Student: A proline set within a helix, with a strand nearby, marks this site on a bacterial nucleotidyltransferase domain-containing protein. The binder is a nanobody, numbered sequentially along its chain.

Target: MVENQTGQPDQAEPRRYDALAAAEHIPEMVDRIVAAFDPAKIILFGSHARGDAHRWSDVDLLVVFDEAVDIREMTVAIRRVLRDIPAPKDIVVTDTAHLAEHGREIGTVFRPALRTGRVLYERT

Starting nanobody: QVQLVESGGGLVQAGGSLRLSCAASGSISNSYLGGWYRQAPGKQRELVAAIFSAGFTLYADSVKGRFTLSRDNAKNTVYLQMNSLKPEDTAVYYCNVRSGGTYWGQGTQVTVSS

Backbone model:
């Protein structure tokens, strides 16, 4: 598939798959995930949430569902709908019950996501 | 469906200010994702600012500290306050709303003279 967008960043004009900063793609990522999978919540975490990301930093998203899902299959499905967005991504899938039970455990990805993450979407 | 009405563009001298408005009407949720993109001639469209449904705001590095995005949920309107404008801010600015679909405004020209 031929990419229809070619951009020229303000810096040196590299011939890269990512002409825009990774953060500029976050609104579209959220929109696609909500439209395709109807999650309960999406939380931005990692360097973009802390404010210390560089333009190539992974966009780290925690996607929370109301009910238990097959984590592996849901992660693959989410990555598939985002595959043509030219930004590096790290997708973590969980559910509300698992997050409530384990979200404060030291050493899990959930604890920093809940402490310093930014909620981007929450179903009302 | 959703219809968007943009206003507030125009010509301004460098260092000046403009306020863009984007009023959304139709079938939208109270927690829609709203934002502004811009496109200068010969360049690809780029994000300026987005306000997510949960209230978090995100800005392009080039506008941080100068532009402020806000949302009035009672009027389904997002505002972009643009201060300390520079000639490189010259572009067509497009409102974007994501609520059960993706909707774009018609675009409003912002021209910053030196």
């Amino acid at each position: 598939m031929v990419e229809n967008q070619t951009g020229q960043p303000d810096q040196a004009e590299p011939r890269r798959y990512d002409a825009l900063a990774a953060a500029e793609h976050i609104p579209e990522m959220v929109d696609r995930i909500v439209a395709a999978f109807d999650p309960a919540k999406i939380i931005l975490f990692g360097s973009h949430a802390r404010g210390d990301a560089h333009r190539w930093s992974d966009v780290d998203l925690l996607v929370v569902f109301d009910e238990a899902v097959d984590i592996r299959e849901m992660t693959v499905a989410i990555r598939r709908v985002l595959r043509d967005i030219p930004a590096p991504k790290d997708i973590v899938v969980t559910d509300t019950a698992h997050l409530a039970e384990h979200g404060r455990e030291i050493g899990t990805v959930f604890r920093p996501a809940l402490r310093t993450g930014r909620v981007l979407y929450e179903r009302t | 469906q959703v219809q968007l009405v943009e206003s507030g563009g125009g010509l301004v001298q460098a260092g000046g200010s403009l306020r863009l408005s984007c009023a959304a009407s139709g079938s939208i949720s109270n927690s829609y994702l709203g934002g502004w993109y811009r496109q200068a001639p010969g360049k690809q469209r780029e994000l300026v600012a987005a306000i997510f449904s949960a209230g978090f705001t995100l800005y392009a590095d080039s506008v941080k500290g100068r532009f402020t995005l806000s949302r009035d949920n009672a009027k389904n309107t997002v505002y972009l306050q643009m201060n300390s404008l520079k000639p490189e801010d010259t572009a067509v600015y497009y409102c974007n709303v994501r609520s059960g679909g993706t909707y774009w405004g018609q675009g409003t020209q912002v021209t910053v003279s030196s």

How do they meet?

Tutor: All the structures and binding effects here come from computer prediction, with no laboratory measurement behind them. The target's helix carries that proline, Pro27, along with Ile26, Val30 and the acidic Glu24, Glu28 and Asp31. The strand runs from Arg118 to Glu122. The nanobody's Phe52 spans both, touching Ile26, Pro27, Val30 and Leu120. Its Ala54 makes a backbone hydrogen bond with Leu120, and its Arg98 forms a salt bridge with Asp31.

Student: What does S53Y+F56Y do in CDR2?

Tutor: Predicted affinity increases, making this the working design. The binder's Ser53 hydrogen-bonded to the backbone of the target's Leu120. Tyr53 bonds there through its own backbone, rests against Val30 and Tyr121, and hydrogen-bonds to Asp31. Tyr56 lies on Arg118 and Leu120, as Phe56 did. Either swap could be responsible.

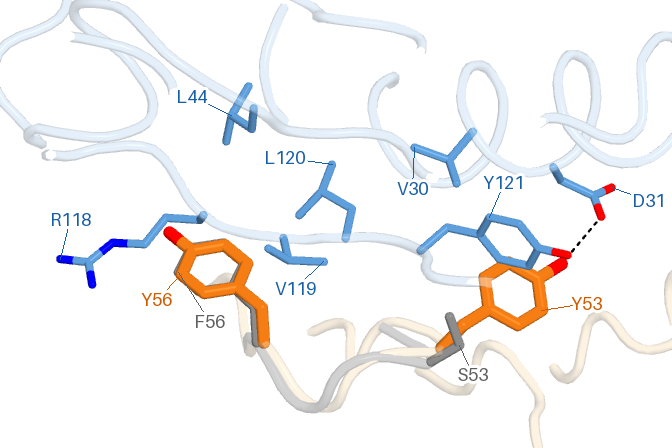
S53Y+F56Y near the target's Asp31, Arg118 and Leu120, with old side chains gray, new ones orange and target residues blue. Dashes in these pictures mark polar contacts in a single prediction; the description keeps to bonds found in a majority of the models.

Student: And L33V+L58I, in CDR1 and CDR2?

Tutor: Predicted affinity decreases. The binder's Leu33 rested on the target's Pro27, whereas the shorter valine only grazes Leu120. Ile58 reaches Pro27, where Leu58 just brushed Ala23 and Ile26, but the pose moves and the binder's Ala54 stops packing against Leu120.

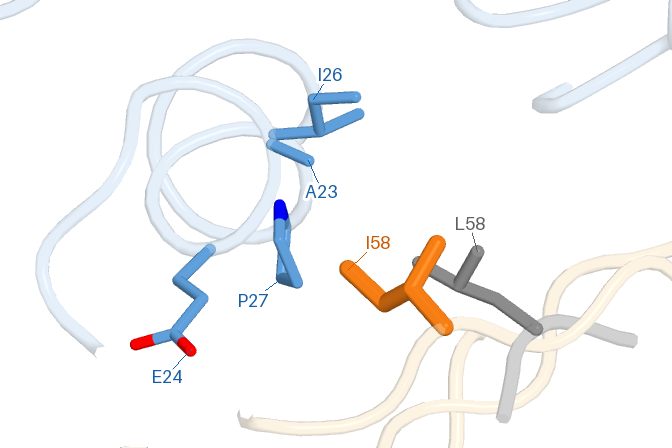
L58I beside the target's Ala23, Ile26 and Pro27.

Student: What about Y56I alone?

Tutor: It brings a large decrease in predicted affinity, and the nanobody cannot be placed reliably. Tyrosine's flat ring covered the target's Arg118 and Leu120; a short, branched side chain probably cannot do the same.

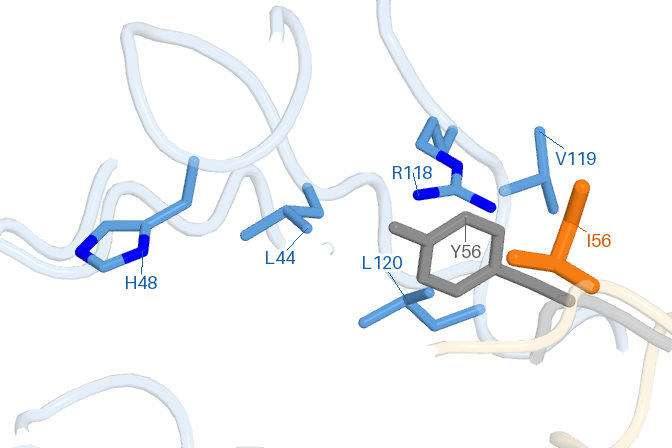
Y56I near the target's Arg118 and Leu120.

Student: How does F52Y+R98M, in CDR2 and CDR3, fare?

Tutor: Predicted affinity decreases sharply, with no trustworthy pose. Tyrosine would bring a hydroxyl into the nonpolar patch around the target's Val30, and methionine cannot form a salt bridge with Asp31. Either might explain it.

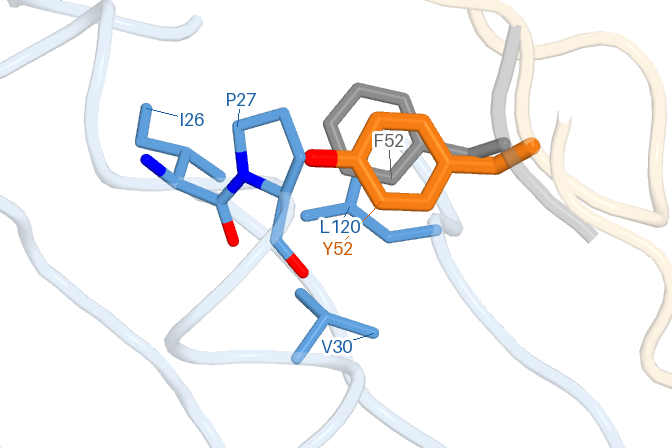
F52Y laid onto the earlier pose, by the target's Ile26, Pro27, Val30 and Leu120.

Student: What happens with Y53K?

Tutor: The result is a steep decrease in predicted affinity and an uncertain placement. Although the target's Asp31 is close, lysine would put a charge where the ring touched Val30 and Tyr121, which may be costly.

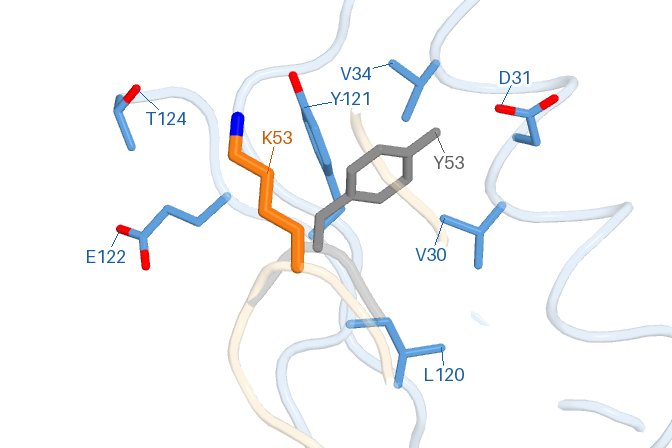
Y53K near the target's Val30, Asp31 and Tyr121.

Student: And F52L+Y56Q?

Tutor: Predicted affinity decreases greatly, and no dependable complex emerges. The binder gives up both the ring spanning helix and strand and the ring over the target's Arg118, so their effects cannot be separated.

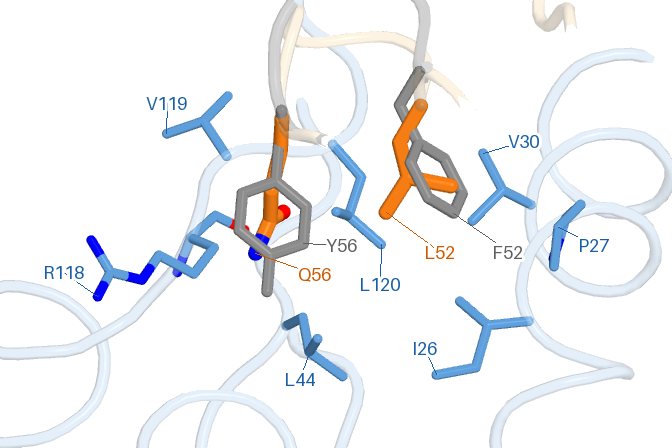
F52L+Y56Q laid onto the earlier pose, near the target's Pro27, Arg118 and Leu120.

Student: What comes of F52I+R98K?

Tutor: A large decrease in predicted affinity, without a credible pose. Isoleucine stays nonpolar and lysine stays positive, so shape may matter: phenylalanine's breadth against the target's Pro27 and Leu120, or arginine's reach toward Asp31.

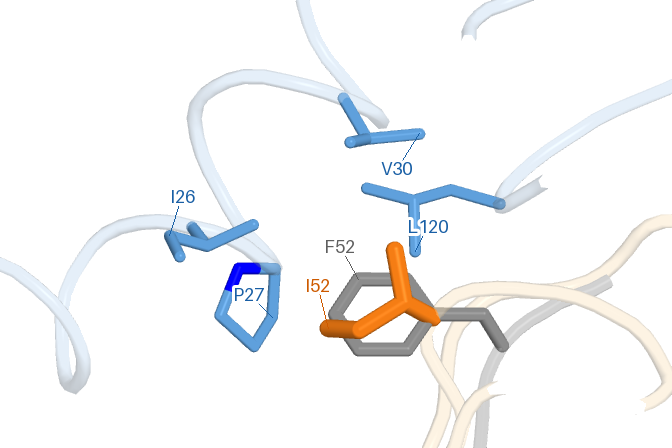
F52I laid onto the earlier pose, by the target's Ile26, Pro27, Val30 and Leu120.

Student: How about A54I+Y56M?

Tutor: Here predicted affinity decreases steeply. The binder's Ile54 still touches the target's Val119 but loses alanine's packing and backbone hydrogen bond with Leu120. Met56 keeps tyrosine's partners, Arg118 and Leu120. Extra bulk at 54 may push the backbones apart, though methionine could contribute.

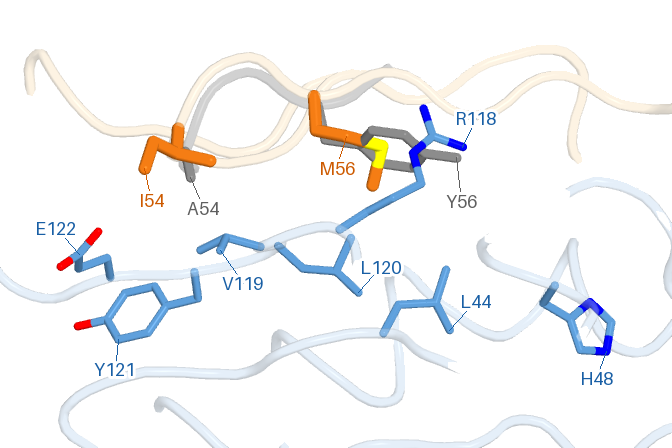
A54I+Y56M along the target's Arg118, Val119 and Leu120.

Student: What does Y53L+Y56D do?

Tutor: It greatly decreases predicted affinity. The binder's Asp56 gains a salt bridge with the target's Arg118 but leaves Leu120. Leu53 only skims Leu120, losing tyrosine's contacts and the backbone bond, and the nanobody shifts. The new charge pair apparently cannot make up for this.

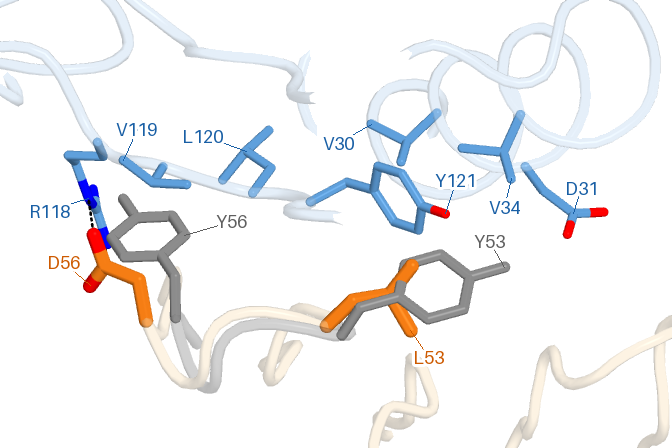
Y53L+Y56D near the target's Val30, Arg118 and Leu120.

Student: And F52M+R98H?

Tutor: Predicted affinity decreases heavily, leaving the pose unresolved. Flexible methionine may fill the patch by the target's Val30 less well than a ring, while histidine, short and mostly neutral, is an unlikely partner for Asp31.

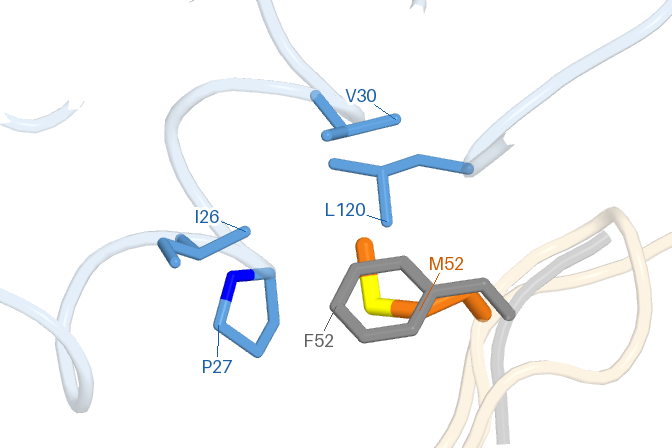
F52M by the target's Ile26, Pro27, Val30 and Leu120.

Student: How does L33H+R98Y turn out?

Tutor: With a large decrease in predicted affinity. The binder's His33 touches the target's Val30 instead of Pro27. Tyr98 lies against Pro27, Glu28 and Asp31 without arginine's salt bridge. The pose shifts, and the binder's Tyr53 loses its hydrogen bonds to Asp31 and Leu120.

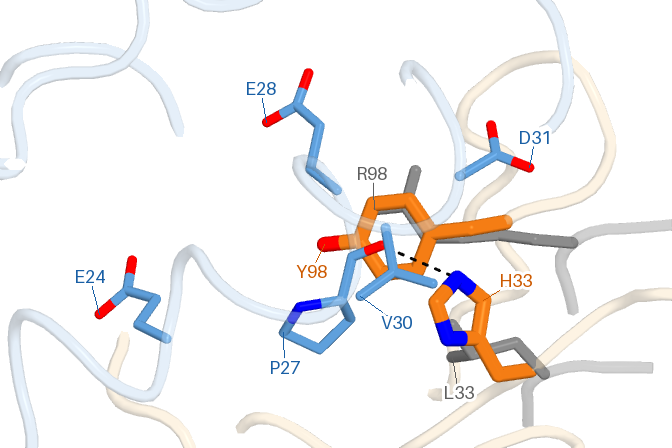
L33H+R98Y facing the target's Pro27, Glu28, Val30 and Asp31.

Student: What about L33V by itself?

Tutor: Predicted affinity decreases. Valine hardly reaches the target's Pro27, and the binder's Ala54 no longer packs against Leu120. Arg98 gains a salt bridge with the target's Glu28, but that seems not to offset the shorter side chain.

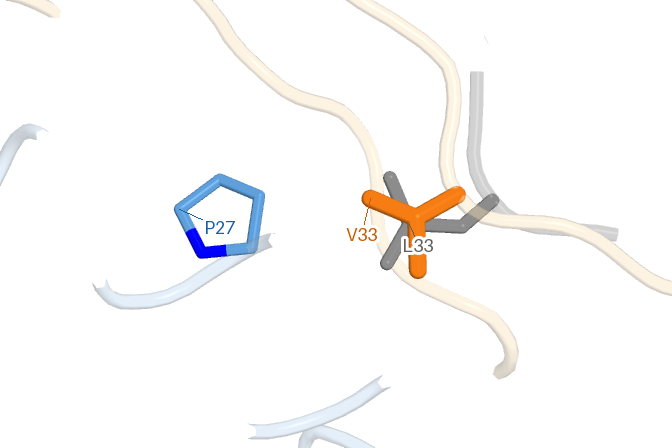
L33V beside the target's Pro27.

Student: And L33I?

Tutor: Predicted affinity increases, and this variant becomes the working design. Leucine touched Pro27; isoleucine also meets the target's Val30 and Asp31. The pose adjusts, and the backbone of the binder's Gly100 hydrogen-bonds to Asp31, although Ala54 loses its packing on Leu120. Branching like valine but reaching farther, isoleucine seems to fit the helix better.

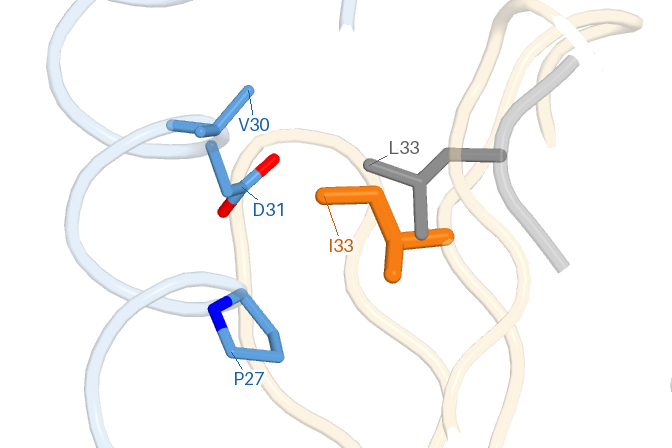
L33I against the target's Pro27, Val30 and Asp31.

Student: From there, what does I33L+A54G do?

Tutor: Predicted affinity decreases sharply. The binder's Leu33 retreats to the target's Pro27 alone, while Gly54 loses alanine's contact with Val119 and its backbone bond with Leu120. The pose moves. Glycine's flexibility may loosen the loop, adding to the cost of undoing the isoleucine.

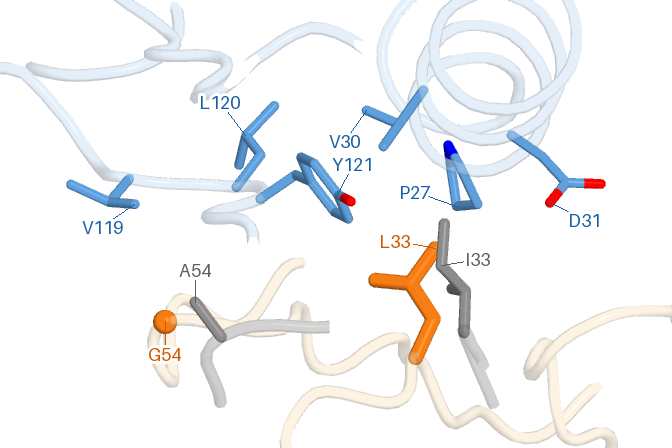
I33L+A54G near the target's Pro27, Val119 and Leu120.

Student: What about Y56M+L58W?

Tutor: There is a large decrease in predicted affinity. The binder's Met56 retains the target's Arg118 and Leu120, and Trp58 settles against Ala23, which leucine only brushed. These contacts do not explain the result.

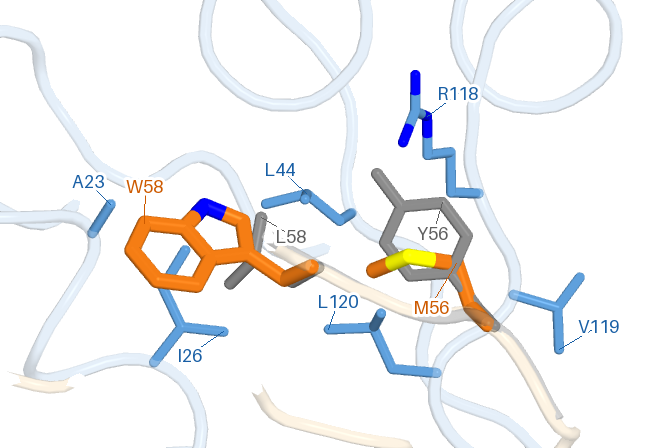
Y56M+L58W near the target's Ala23, Arg118 and Leu120.

Student: And Y53F+Y56Q?

Tutor: Predicted affinity is essentially unchanged, so the working design stays. The binder's Phe53 loses the hydrogen bond to the target's Asp31 but still touches Val30, Val34 and Tyr121. Gln56 keeps tyrosine's partners and hydrogen-bonds to Arg118, as does the backbone of the binder's Thr57 in the shifted pose. A ring at 56 is thus dispensable in this combination.

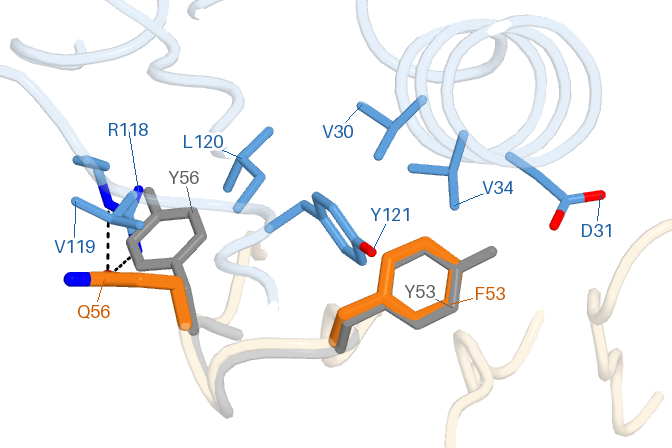
Y53F+Y56Q near the target's Val30, Asp31, Arg118 and Tyr121.

Student: How does Y53S+T102S fare?

Tutor: Predicted affinity increases, and both swaps enter the working design. The binder's Ser53 gives up tyrosine's packing and hydrogen bonds, only grazing the target's Leu120 and Tyr121. However, the binder's Ala54 now packs against both, and Ser31 reaches Tyr121. Removing the ring may let these loops settle closer. Position 102, in CDR3, makes no lasting contact before or after, though its swap could still contribute.

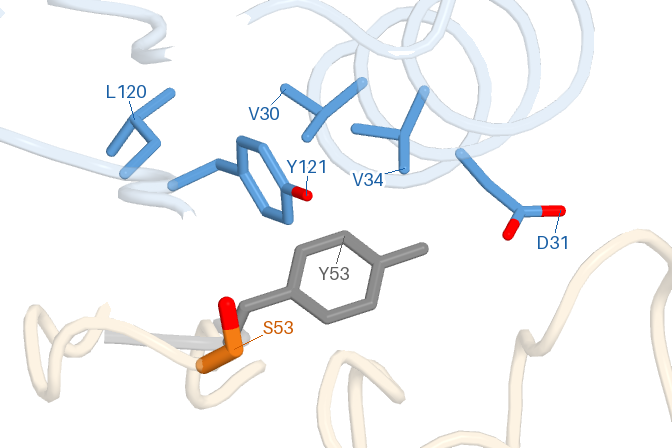
Y53S near the target's Val30, Leu120 and Tyr121.

Student: And F52H+R98G?

Tutor: Predicted affinity decreases greatly, and the placement is unreliable. Histidine brings polarity to the target's nonpolar patch, and glycine removes the side chain that lay across Pro27, Glu28 and Asp31.

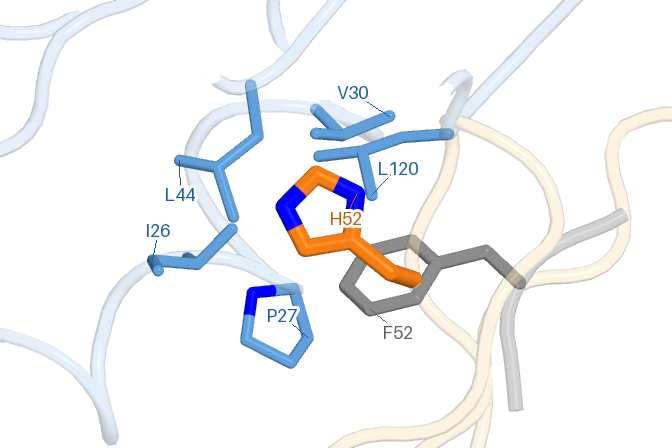
F52H laid onto the earlier pose, by the target's Ile26, Pro27, Val30 and Leu120.

Student: Which design is best overall?

Tutor: The one carrying L33I+F56Y+T102S, with serine restored at 53. Its interface is confidently modelled, and its predicted affinity is far above the start's.

Final nanobody: QVQLVESGGGLVQAGGSLRLSCAASGSISNSYIGGWYRQAPGKQRELVAAIFSAGYTLYADSVKGRFTLSRDNAKNTVYLQMNSLKPEDTAVYYCNVRSGGSYWGQGTQVTVSS

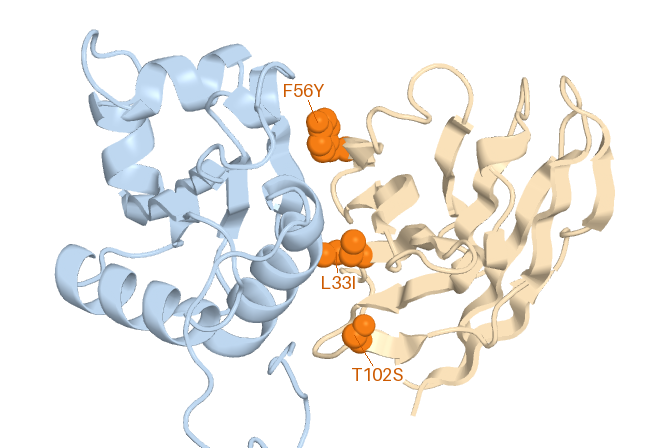
The final complex, with the target pale blue, the binder pale orange and side chains differing from the start as orange spheres.

Student: So what does this target want?

Tutor: The predictions favor nonpolar coverage of its Pro27, Val30 and Leu120, supported by backbone hydrogen bonds to Leu120 and Asp31. On the binder, that means isoleucine at 33, rather than leucine or valine, and phenylalanine at 52, with Arg98 lying along the acidic helix. Positions 52 and 98 only change alongside other swaps, so their separate importance is uncertain.

At the strand, they favor a small alanine at 54 and tyrosine at 56 over the target's Arg118 and Leu120, with glutamine tolerated there in one pairing. Position 53 accepts serine or an aromatic ring. They argue against lysine at 53, isoleucine at 56, and swaps that sacrifice packing or the backbone bond between the binder's Ala54 and the target's Leu120, even when a salt bridge appears in return.